The surface covered by the binder was a largely helical face of a ribbon-helix-helix domain-containing protein from Arenibaculum sp., together with adjoining loops. The binder was a nanobody, numbered here sequentially along its chain. All structures and binding outcomes described below were computed, and none was measured.

Target sequence: MTDPAREDGVRMPRSANPQSQVTRTVVVRGHRTSIRMESVFWHLIESISTTEGLGVDDLLSEIDARRGQLTLTAAVRVFAVTYFKDAPPPR

Starting nanobody: QVQLVESGGGLVQPGGRLRLSCAASGFKFDNAWMQWYRQSPGTERELVAAIVVPADITDYGDSVKGRFTISRDNAKTTVYLEMNSLKPEDTATYYCSAWRRIKDYWGRGTQVTVSS

Modelled complex:
């Protein structure tokens, strides 16, 4: 067996762009900075921004102020996942 | 209704130890960014320690690094601040805060006095 990633003899399709990361220039706590992260997380951040009525730069500034030892991108990912995991169950 | 209640403050001699507790209610504790702040009269409030729940990523103010430890107990919905090697400069009101769903919540504070 030459490729252990195969499953049931069918190779899973690869992403057409394995580096589907998007760079945006933003203002974080008064500083222009560039953030590169997966487009899905930009979508999640935009969704939170809309729901809470807080601009993206302001939201990123709040996360940056509280990130501790994390990089800003890691903190954004943790925040976004935590935010949506916290949604009430459907009923 | 979110409530944060600090306890464990008191009078202690220099070099002593205290453990502060922040009991949380009214929200899921395991999805919050929790912090301890302190303030002395005539000064601005300063960050002492922070913990990002659930990842347990911590950060500390420079003046307390190596002496203070933040931790949590999800079963009790409580955050702790373990304070060792206390100095008179650590005298302050200590406040617990939570940042959850972009809202800040604050406790009423607990007094810590380090004096001979």
């Amino acid at each position: 067996m030459t490729d252990p990633a195969r499953e049931d003899g069918v190779r899973m399709p690869r992403s057409a762009n394995p580096q589907s990361q998007v760079t945006r220039t933003v203002v974080v706590r008064g500083h222009r900075t560039s953030i590169r992260m997966e487009s899905v997380f930009w979508h999640l951040i935009e969704s939170i921004s809309t729901t809470e009525g807080l601009g993206v730069d302001d939201l990123l500034s709040e996360i940056d102020a509280r990130r501790g030892q994390l990089t800003l991108t890691a903190a954004v990912r943790v925040f976004a996942v935590t935010y949506f995991k916290d949604a009430p169950p459907p009923r | 209704q979110v409530q944060l209640v600090e306890s464990g403050g008191g009078l202690v001699q220099p070099g002593g130890r205290l453990r502060l507790s922040c009991a949380a209610s009214g929200f899921k504790f395991d999805n919050a960014w929790m912090q301890w702040y302190r303030q002395s009269p005539g000064t601005e409030r300063e960050l002492v320690a922070a913990i990002v729940v659930p990842a347990d990523i911590t950060d500390y103010g420079d003046s307390v690094k190596g002496r203070f430890t933040i931790s949590r107990d999800n079963a009790k919905t409580t955050v702790y601040l373990e304070m060792n090697s206390l100095k008179p400069e650590d005298t302050a009101t200590y406040y617990c805060s939570a940042w959850r769903r972009i809202k800040d919540y604050w406790g009423r504070g607990t007094q810590v006095t380090v004096s001979s």

Each candidate was built on, and compared with, the best design up to that point, termed the reference. Mutations always refer to the binder.

The first candidate changed aspartate 30 to glutamate and isoleucine 57 to serine. Asp30 in CDR1 had no steady contact, while Ile57 in CDR2 rested against target Leu70. The variant showed better predicted binding and became the reference. Ser57 kept that contact and hydrogen-bonded to the backbone of target Gln69, whereas Glu30 stayed free. A small polar group may have suited this loop, although neither mutation was tested alone.

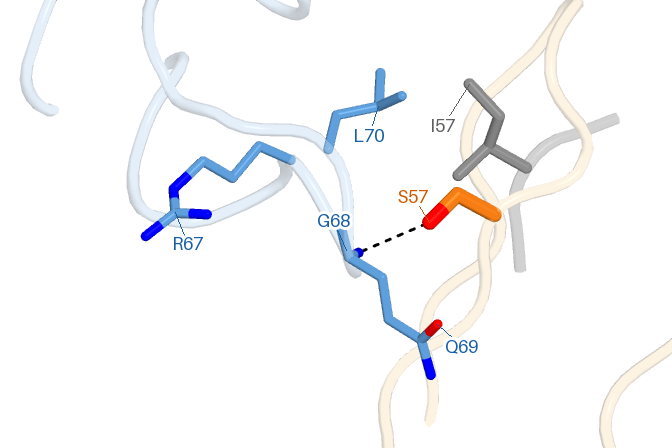
Isoleucine 57 to serine near target Gln69 and Leu70, with the old side chain gray, the new one orange and target residues blue. Only one of the repeated predictions is pictured each time, with dashes for its possible hydrogen bonds; the discussion ignores those that don't recur across predictions.

Proline 54 to phenylalanine replaced a CDR2 residue that only grazed target Val78. It strengthened the modelled interaction and was carried forward. The ring lay against target Val78, Val81, Thr82 and Lys85, probably covering a partly nonpolar patch that proline could hardly reach.

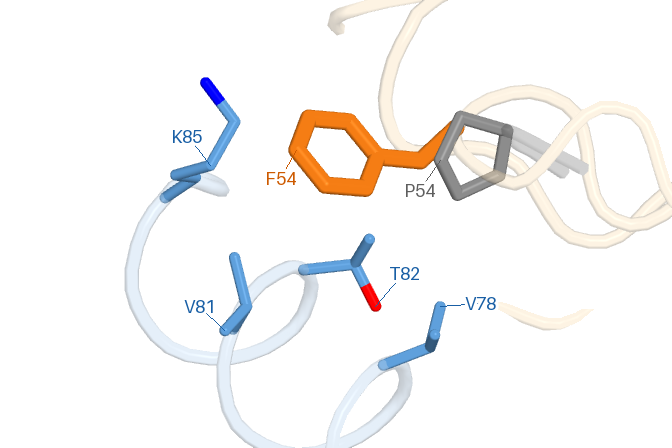
Proline 54 to phenylalanine with target Val78, Val81, Thr82 and Lys85.

In CDR3, tryptophan 99 to glutamate was paired with isoleucine 102 to phenylalanine. Trp99 had contacted target Glu62, Ile63, Arg66 and Phe79, and Ile102 target Glu52, Leu54 and Phe79. The pair lowered predicted affinity sharply and was rejected. No reliable pose emerged. Replacing a large ring with a charge near hydrophobic residues was a plausible cause, but Phe102 could have contributed.

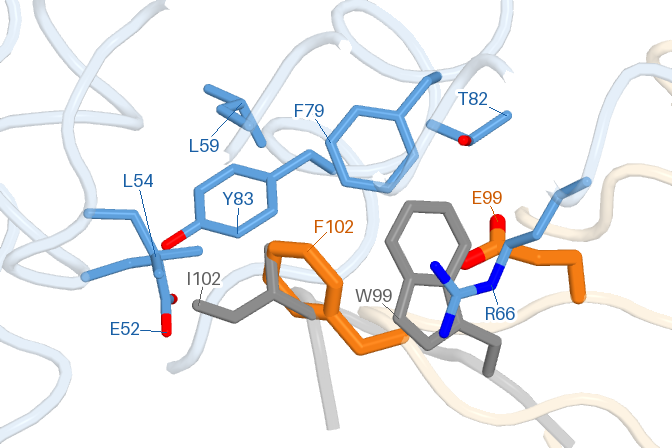
Tryptophan 99 to glutamate and isoleucine 102 to phenylalanine with target Glu52, Leu54, Arg66 and Phe79.

Serine 57 to proline and isoleucine 102 to tryptophan altered residues lying against target Leu70 and the Glu52, Leu54 and Phe79 cluster, respectively. The binder's computed hold was much weaker, and the reference stood. Pro57 merely brushed target Gln69, while Trp102 reached target Leu59 and Glu62 but left Phe79. Either a constrained CDR2 or excess bulk in CDR3 could have been responsible.

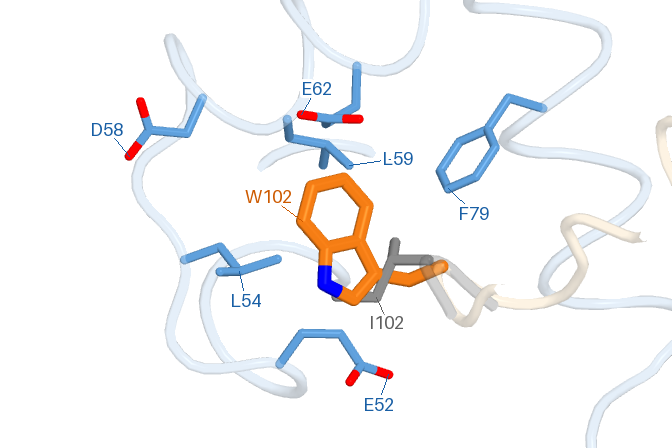
Isoleucine 102 to tryptophan with target Glu52, Leu54, Leu59, Glu62 and Phe79.

The next candidate changed arginine 100 to glutamate and arginine 101 to tyrosine. These CDR3 arginines had formed salt bridges with target Asp86 and Glu52, respectively, and Arg101 also hydrogen-bonded to target Tyr83. The mutations greatly worsened predicted binding and were dropped. Glu100 had no steady partner, and Tyr101 only leaned on Tyr83. Exchanging positive for negative charge beside an acidic surface was probably unfavorable.

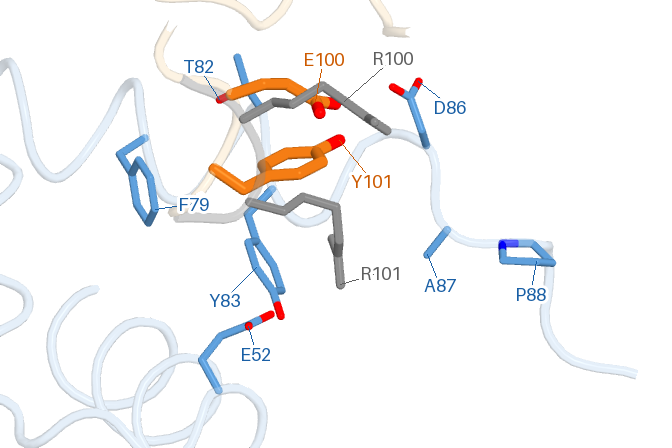
Arginine 100 to glutamate and arginine 101 to tyrosine with target Glu52, Tyr83 and Asp86.

Lysine 28 to aspartate and arginine 100 to leucine replaced a CDR1 residue hydrogen-bonded to the backbone of target Lys85 and the salt-bridge partner of target Asp86. The prediction was essentially no effect on binding, and neither was kept. Asp28 sat near the like-charged Asp86, which Leu100 scarcely reached. The Arg100 salt bridge therefore appeared dispensable.

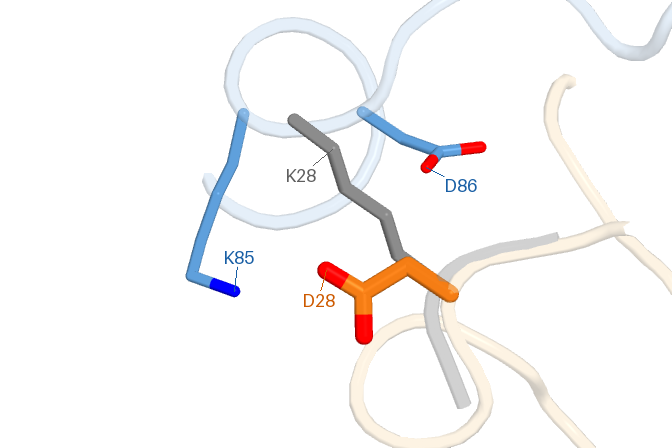
Lysine 28 to aspartate with target Lys85 and Asp86.

Tryptophan 99 to aspartate changed only the residue lying across target Glu62, Ile63, Arg66 and Phe79. This variant showed far poorer predicted binding and was rejected. It could not be placed with confidence, suggesting that a short acid could not substitute for the broad ring at this site.

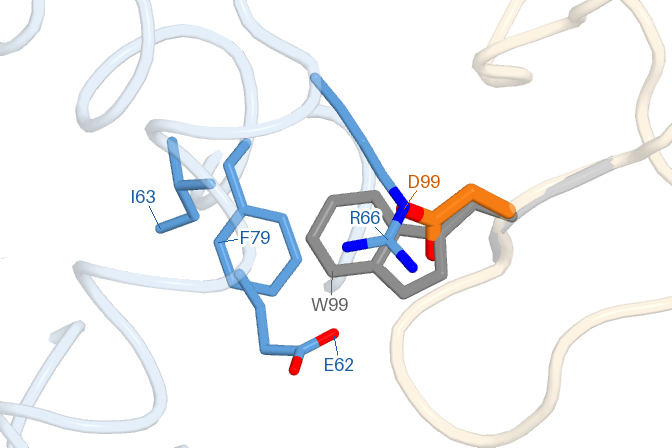
Tryptophan 99 to aspartate, laid onto the earlier design's pose, with target Glu62, Ile63, Arg66 and Phe79.

Aspartate 59 to asparagine was combined with lysine 103 to methionine. Asp59 in CDR2 had touched target Gly68 and Gln69, while Lys103 in CDR3 had no steady partner. The modelled interaction stayed about the same, as did the reference. Asn59 retained Gly68 and Met103 grazed target Pro89, so neither original charge seemed important.

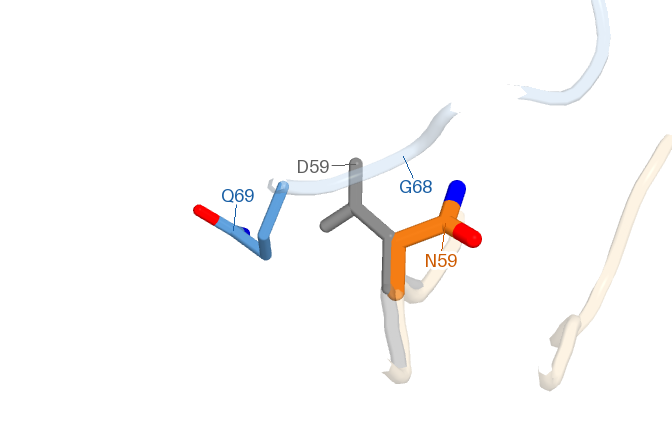
Aspartate 59 to asparagine with target Gly68 and Gln69.

Lysine 28 to threonine and arginine 100 to tyrosine revisited the residues bonded to the target's Lys85 backbone and Asp86 side chain. They raised predicted affinity and gave a new reference. Both new residues hydrogen-bonded to Asp86, as did binder Asn31. Hydroxyl donors may have suited this carboxylate, though the credit could not be divided.

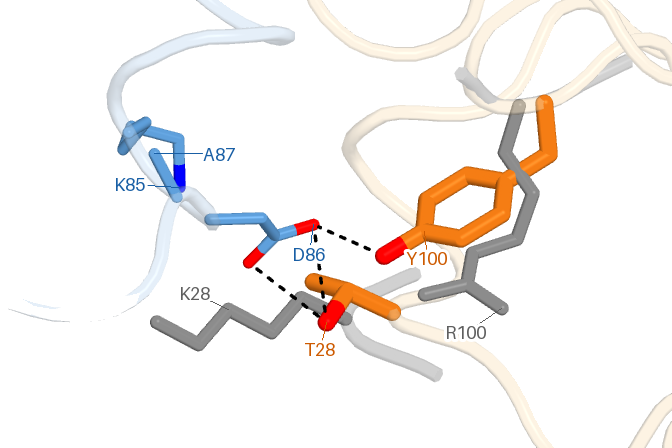
Lysine 28 to threonine and arginine 100 to tyrosine with target Lys85, Asp86 and Ala87.

Threonine 58 to asparagine affected a CDR2 residue in marginal contact with target Gln69. The computed hold was about unchanged, and the mutation was not retained. Asn58 was equally peripheral, which probably explained the tolerance.

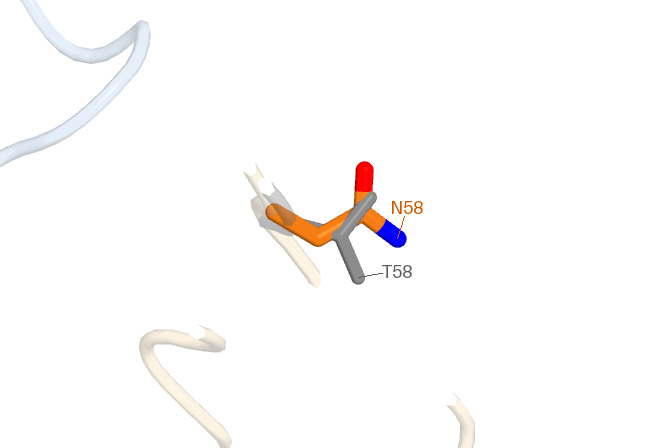
Threonine 58 to asparagine, with no target residue close enough to be drawn.

Threonine 28 to arginine and aspartate 59 to glutamate replaced residues hydrogen-bonded to target Asp86 and Gln69, respectively. The pair worsened predicted binding and was set aside. Arg28 formed a salt bridge with Asp86, but Glu59 touched only target Gly68, and binder Asn31 lost its bond to the backbone of target Thr82. The new ion pair apparently did not offset the losses.

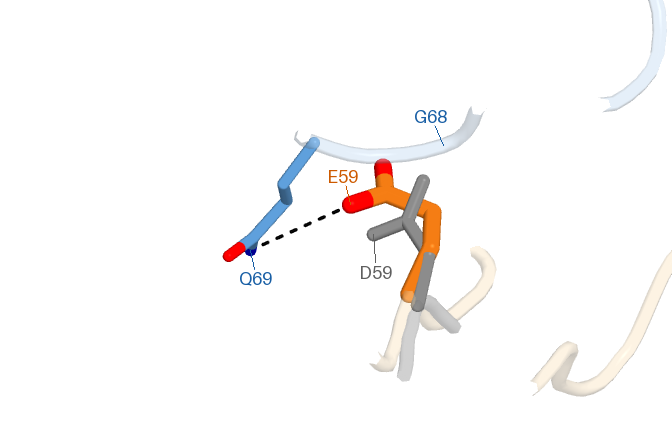
Aspartate 59 to glutamate with target Gly68 and Gln69.

Serine 57 to leucine enlarged the residue beside target Leu70. The prediction was greatly reduced binding, so serine stayed. Leu57 still touched Leu70, but binder Val52 no longer did, and binder Asn31 lost its hydrogen bond to target Asp86. The extra bulk may have shifted the binder, consistent with the earlier gain when isoleucine gave way to serine.

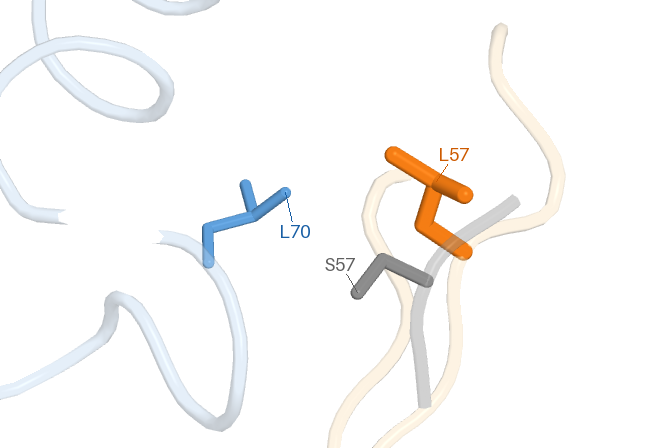
Serine 57 to leucine with target Leu70.

Arginine 101 to lysine exchanged a residue that lay against target Tyr83 and bonded to its backbone. The variant showed about the same predicted binding and was not adopted. Lys101 preserved both interactions and also reached target Asp86 and Ala87, suggesting that either long, positive side chain could serve.

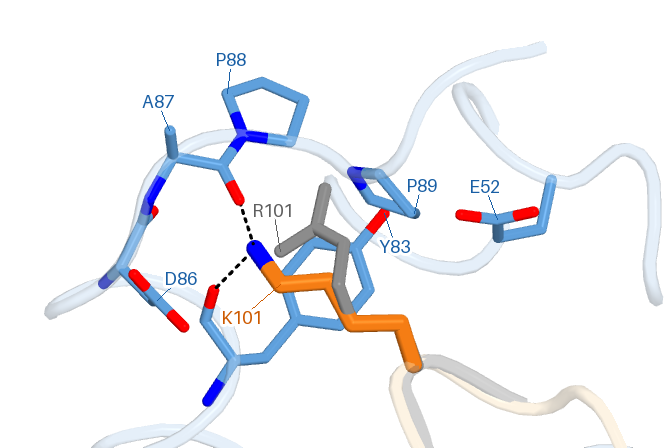
Arginine 101 to lysine with target Tyr83, Asp86 and Ala87.

Threonine 28 to isoleucine and threonine 58 to valine removed the hydroxyls of residues that bonded to target Asp86 and brushed target Gln69, respectively. They left the modelled interaction roughly as it was and were not kept. Ile28 still touched Asp86, and Val58 remained marginal. Binder Tyr100 also lost its bond to Asp86, so these hydrogen bonds seemed nonessential.

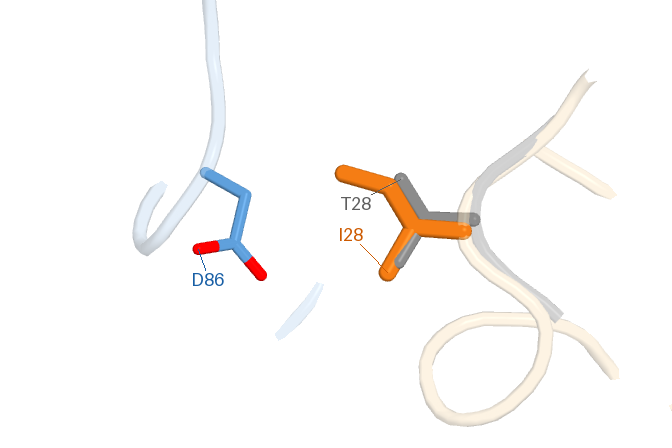
Threonine 28 to isoleucine with target Asp86.

Another candidate combined asparagine 31 to tyrosine, valine 52 to isoleucine and aspartate 59 to glutamate. Asn31 had bonded to target Thr82 and Asp86, Val52 had touched target Leu70, and Asp59 target Gly68 and Gln69. Predicted affinity rose, and all three entered the reference. Tyr31 spread over target Thr82, Lys85 and Asp86, hydrogen-bonding to Lys85, while Ile52 added target Arg67. Glu59 again touched only Gly68. Broader packing by Tyr31 and Ile52 was a likely explanation, but no mutation was isolated.

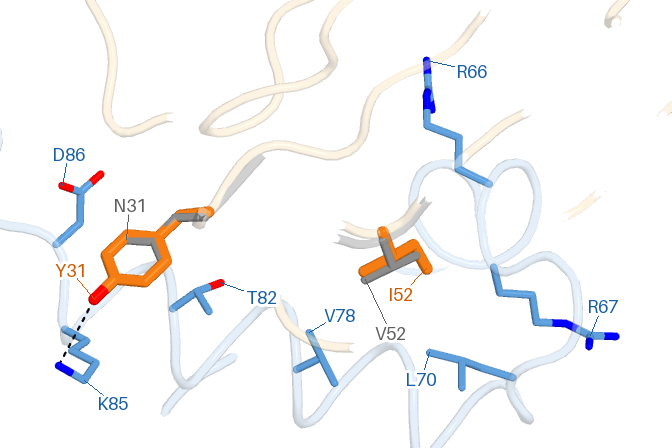
Asparagine 31 to tyrosine and valine 52 to isoleucine with target Arg67, Leu70, Thr82, Lys85 and Asp86.

Arginine 101 to serine and aspartate 104 to threonine replaced CDR3 residues salt-bridged to target Asp86 and Arg66, respectively; Arg101 also engaged target Tyr83 and Pro88. The computed hold was weaker, and the reference was retained. Ser101 hardly reached the target, while Thr104 made a hydrogen bond to Arg66. Lost reach and charge pairing probably accounted for the decline.

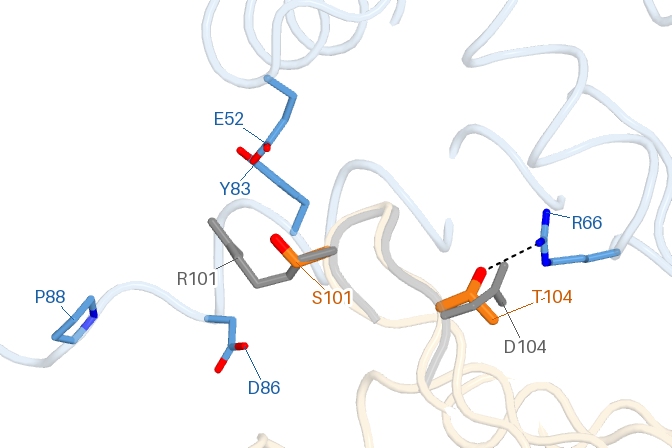
Arginine 101 to serine and aspartate 104 to threonine with target Arg66, Tyr83, Asp86 and Pro88.

Isoleucine 102 to valine shortened the residue against target Glu52, Leu54 and Phe79. It had little effect on predicted binding, and isoleucine was kept. Val102 traded target Leu54 for Leu59 while retaining the others, so a smaller branched side chain seemed sufficient.

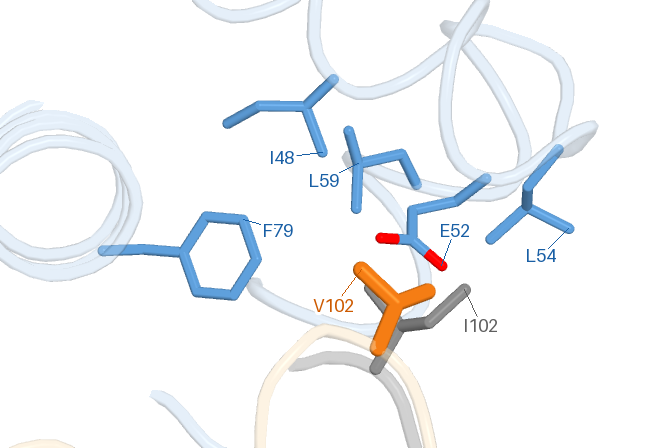
Isoleucine 102 to valine with target Glu52, Leu54, Leu59 and Phe79.

Tryptophan 99 to leucine, tyrosine 100 to asparagine and arginine 101 to valine together altered the CDR3 stretch that covered target Glu62, Ile63, Arg66, Phe79, Tyr83, Asp86 and Pro88. The prediction was severely reduced binding, and the candidate was rejected. As with the other Trp99 replacements, no dependable pose was found, although the accompanying mutations prevented a verdict on leucine itself.

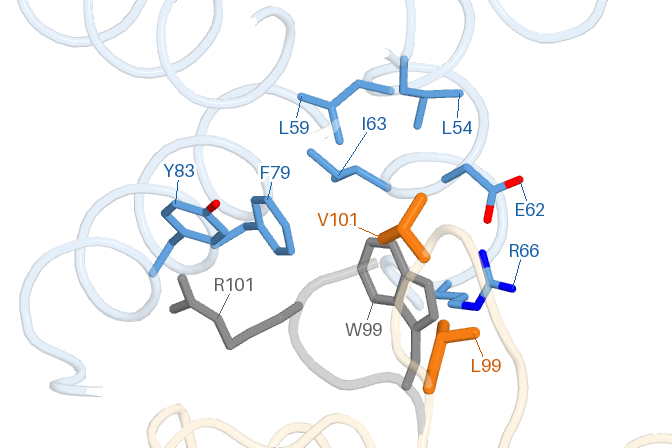
Tryptophan 99 to leucine and arginine 101 to valine, laid onto the earlier design's pose, with target Ile63, Arg66, Phe79 and Tyr83.

The best design overall carried the new residues Thr28, Glu30, Tyr31, Ile52, Phe54, Ser57, Glu59 and Tyr100. It was predicted to bind far better than the starting nanobody, with a confidently modelled interface.

Best sequence: QVQLVESGGGLVQPGGRLRLSCAASGFTFEYAWMQWYRQSPGTERELVAAIIVFADSTEYGDSVKGRFTISRDNAKTTVYLEMNSLKPEDTATYYCSAWYRIKDYWGRGTQVTVSS

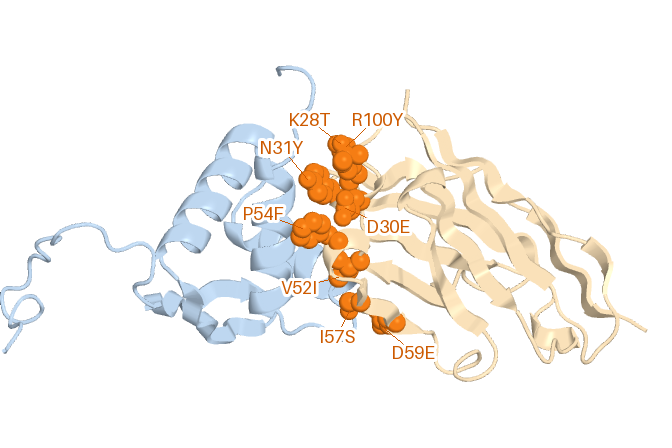
The whole final complex, with the target pale blue, the binder pale orange and side chains that differ from the start as orange spheres.

Taken together, the predictions favored aromatic coverage of the target's helices: binder Trp99 over target Ile63, Arg66 and Phe79, flanked by binder Trp33, and binder Phe54 over target Val78 and Thr82. They favored a compact branched residue at binder position 102 and a small one at 57, with Tyr31 and Ile52 as jointly supported additions. A long, positive side chain at 101 suited target Tyr83 and Asp86, and binder Asp104 complemented target Arg66. Hydroxyl-bearing residues at 28 and 100 were favored as a pair but appeared replaceable, and position 58 was tolerant. The clearest mutations to avoid were loss of Trp99 and leucine at 57. On evidence from combined mutations only, the predictions also disfavored proline at 57, aromatics at 102, glutamate at 100 and uncharged residues at 101.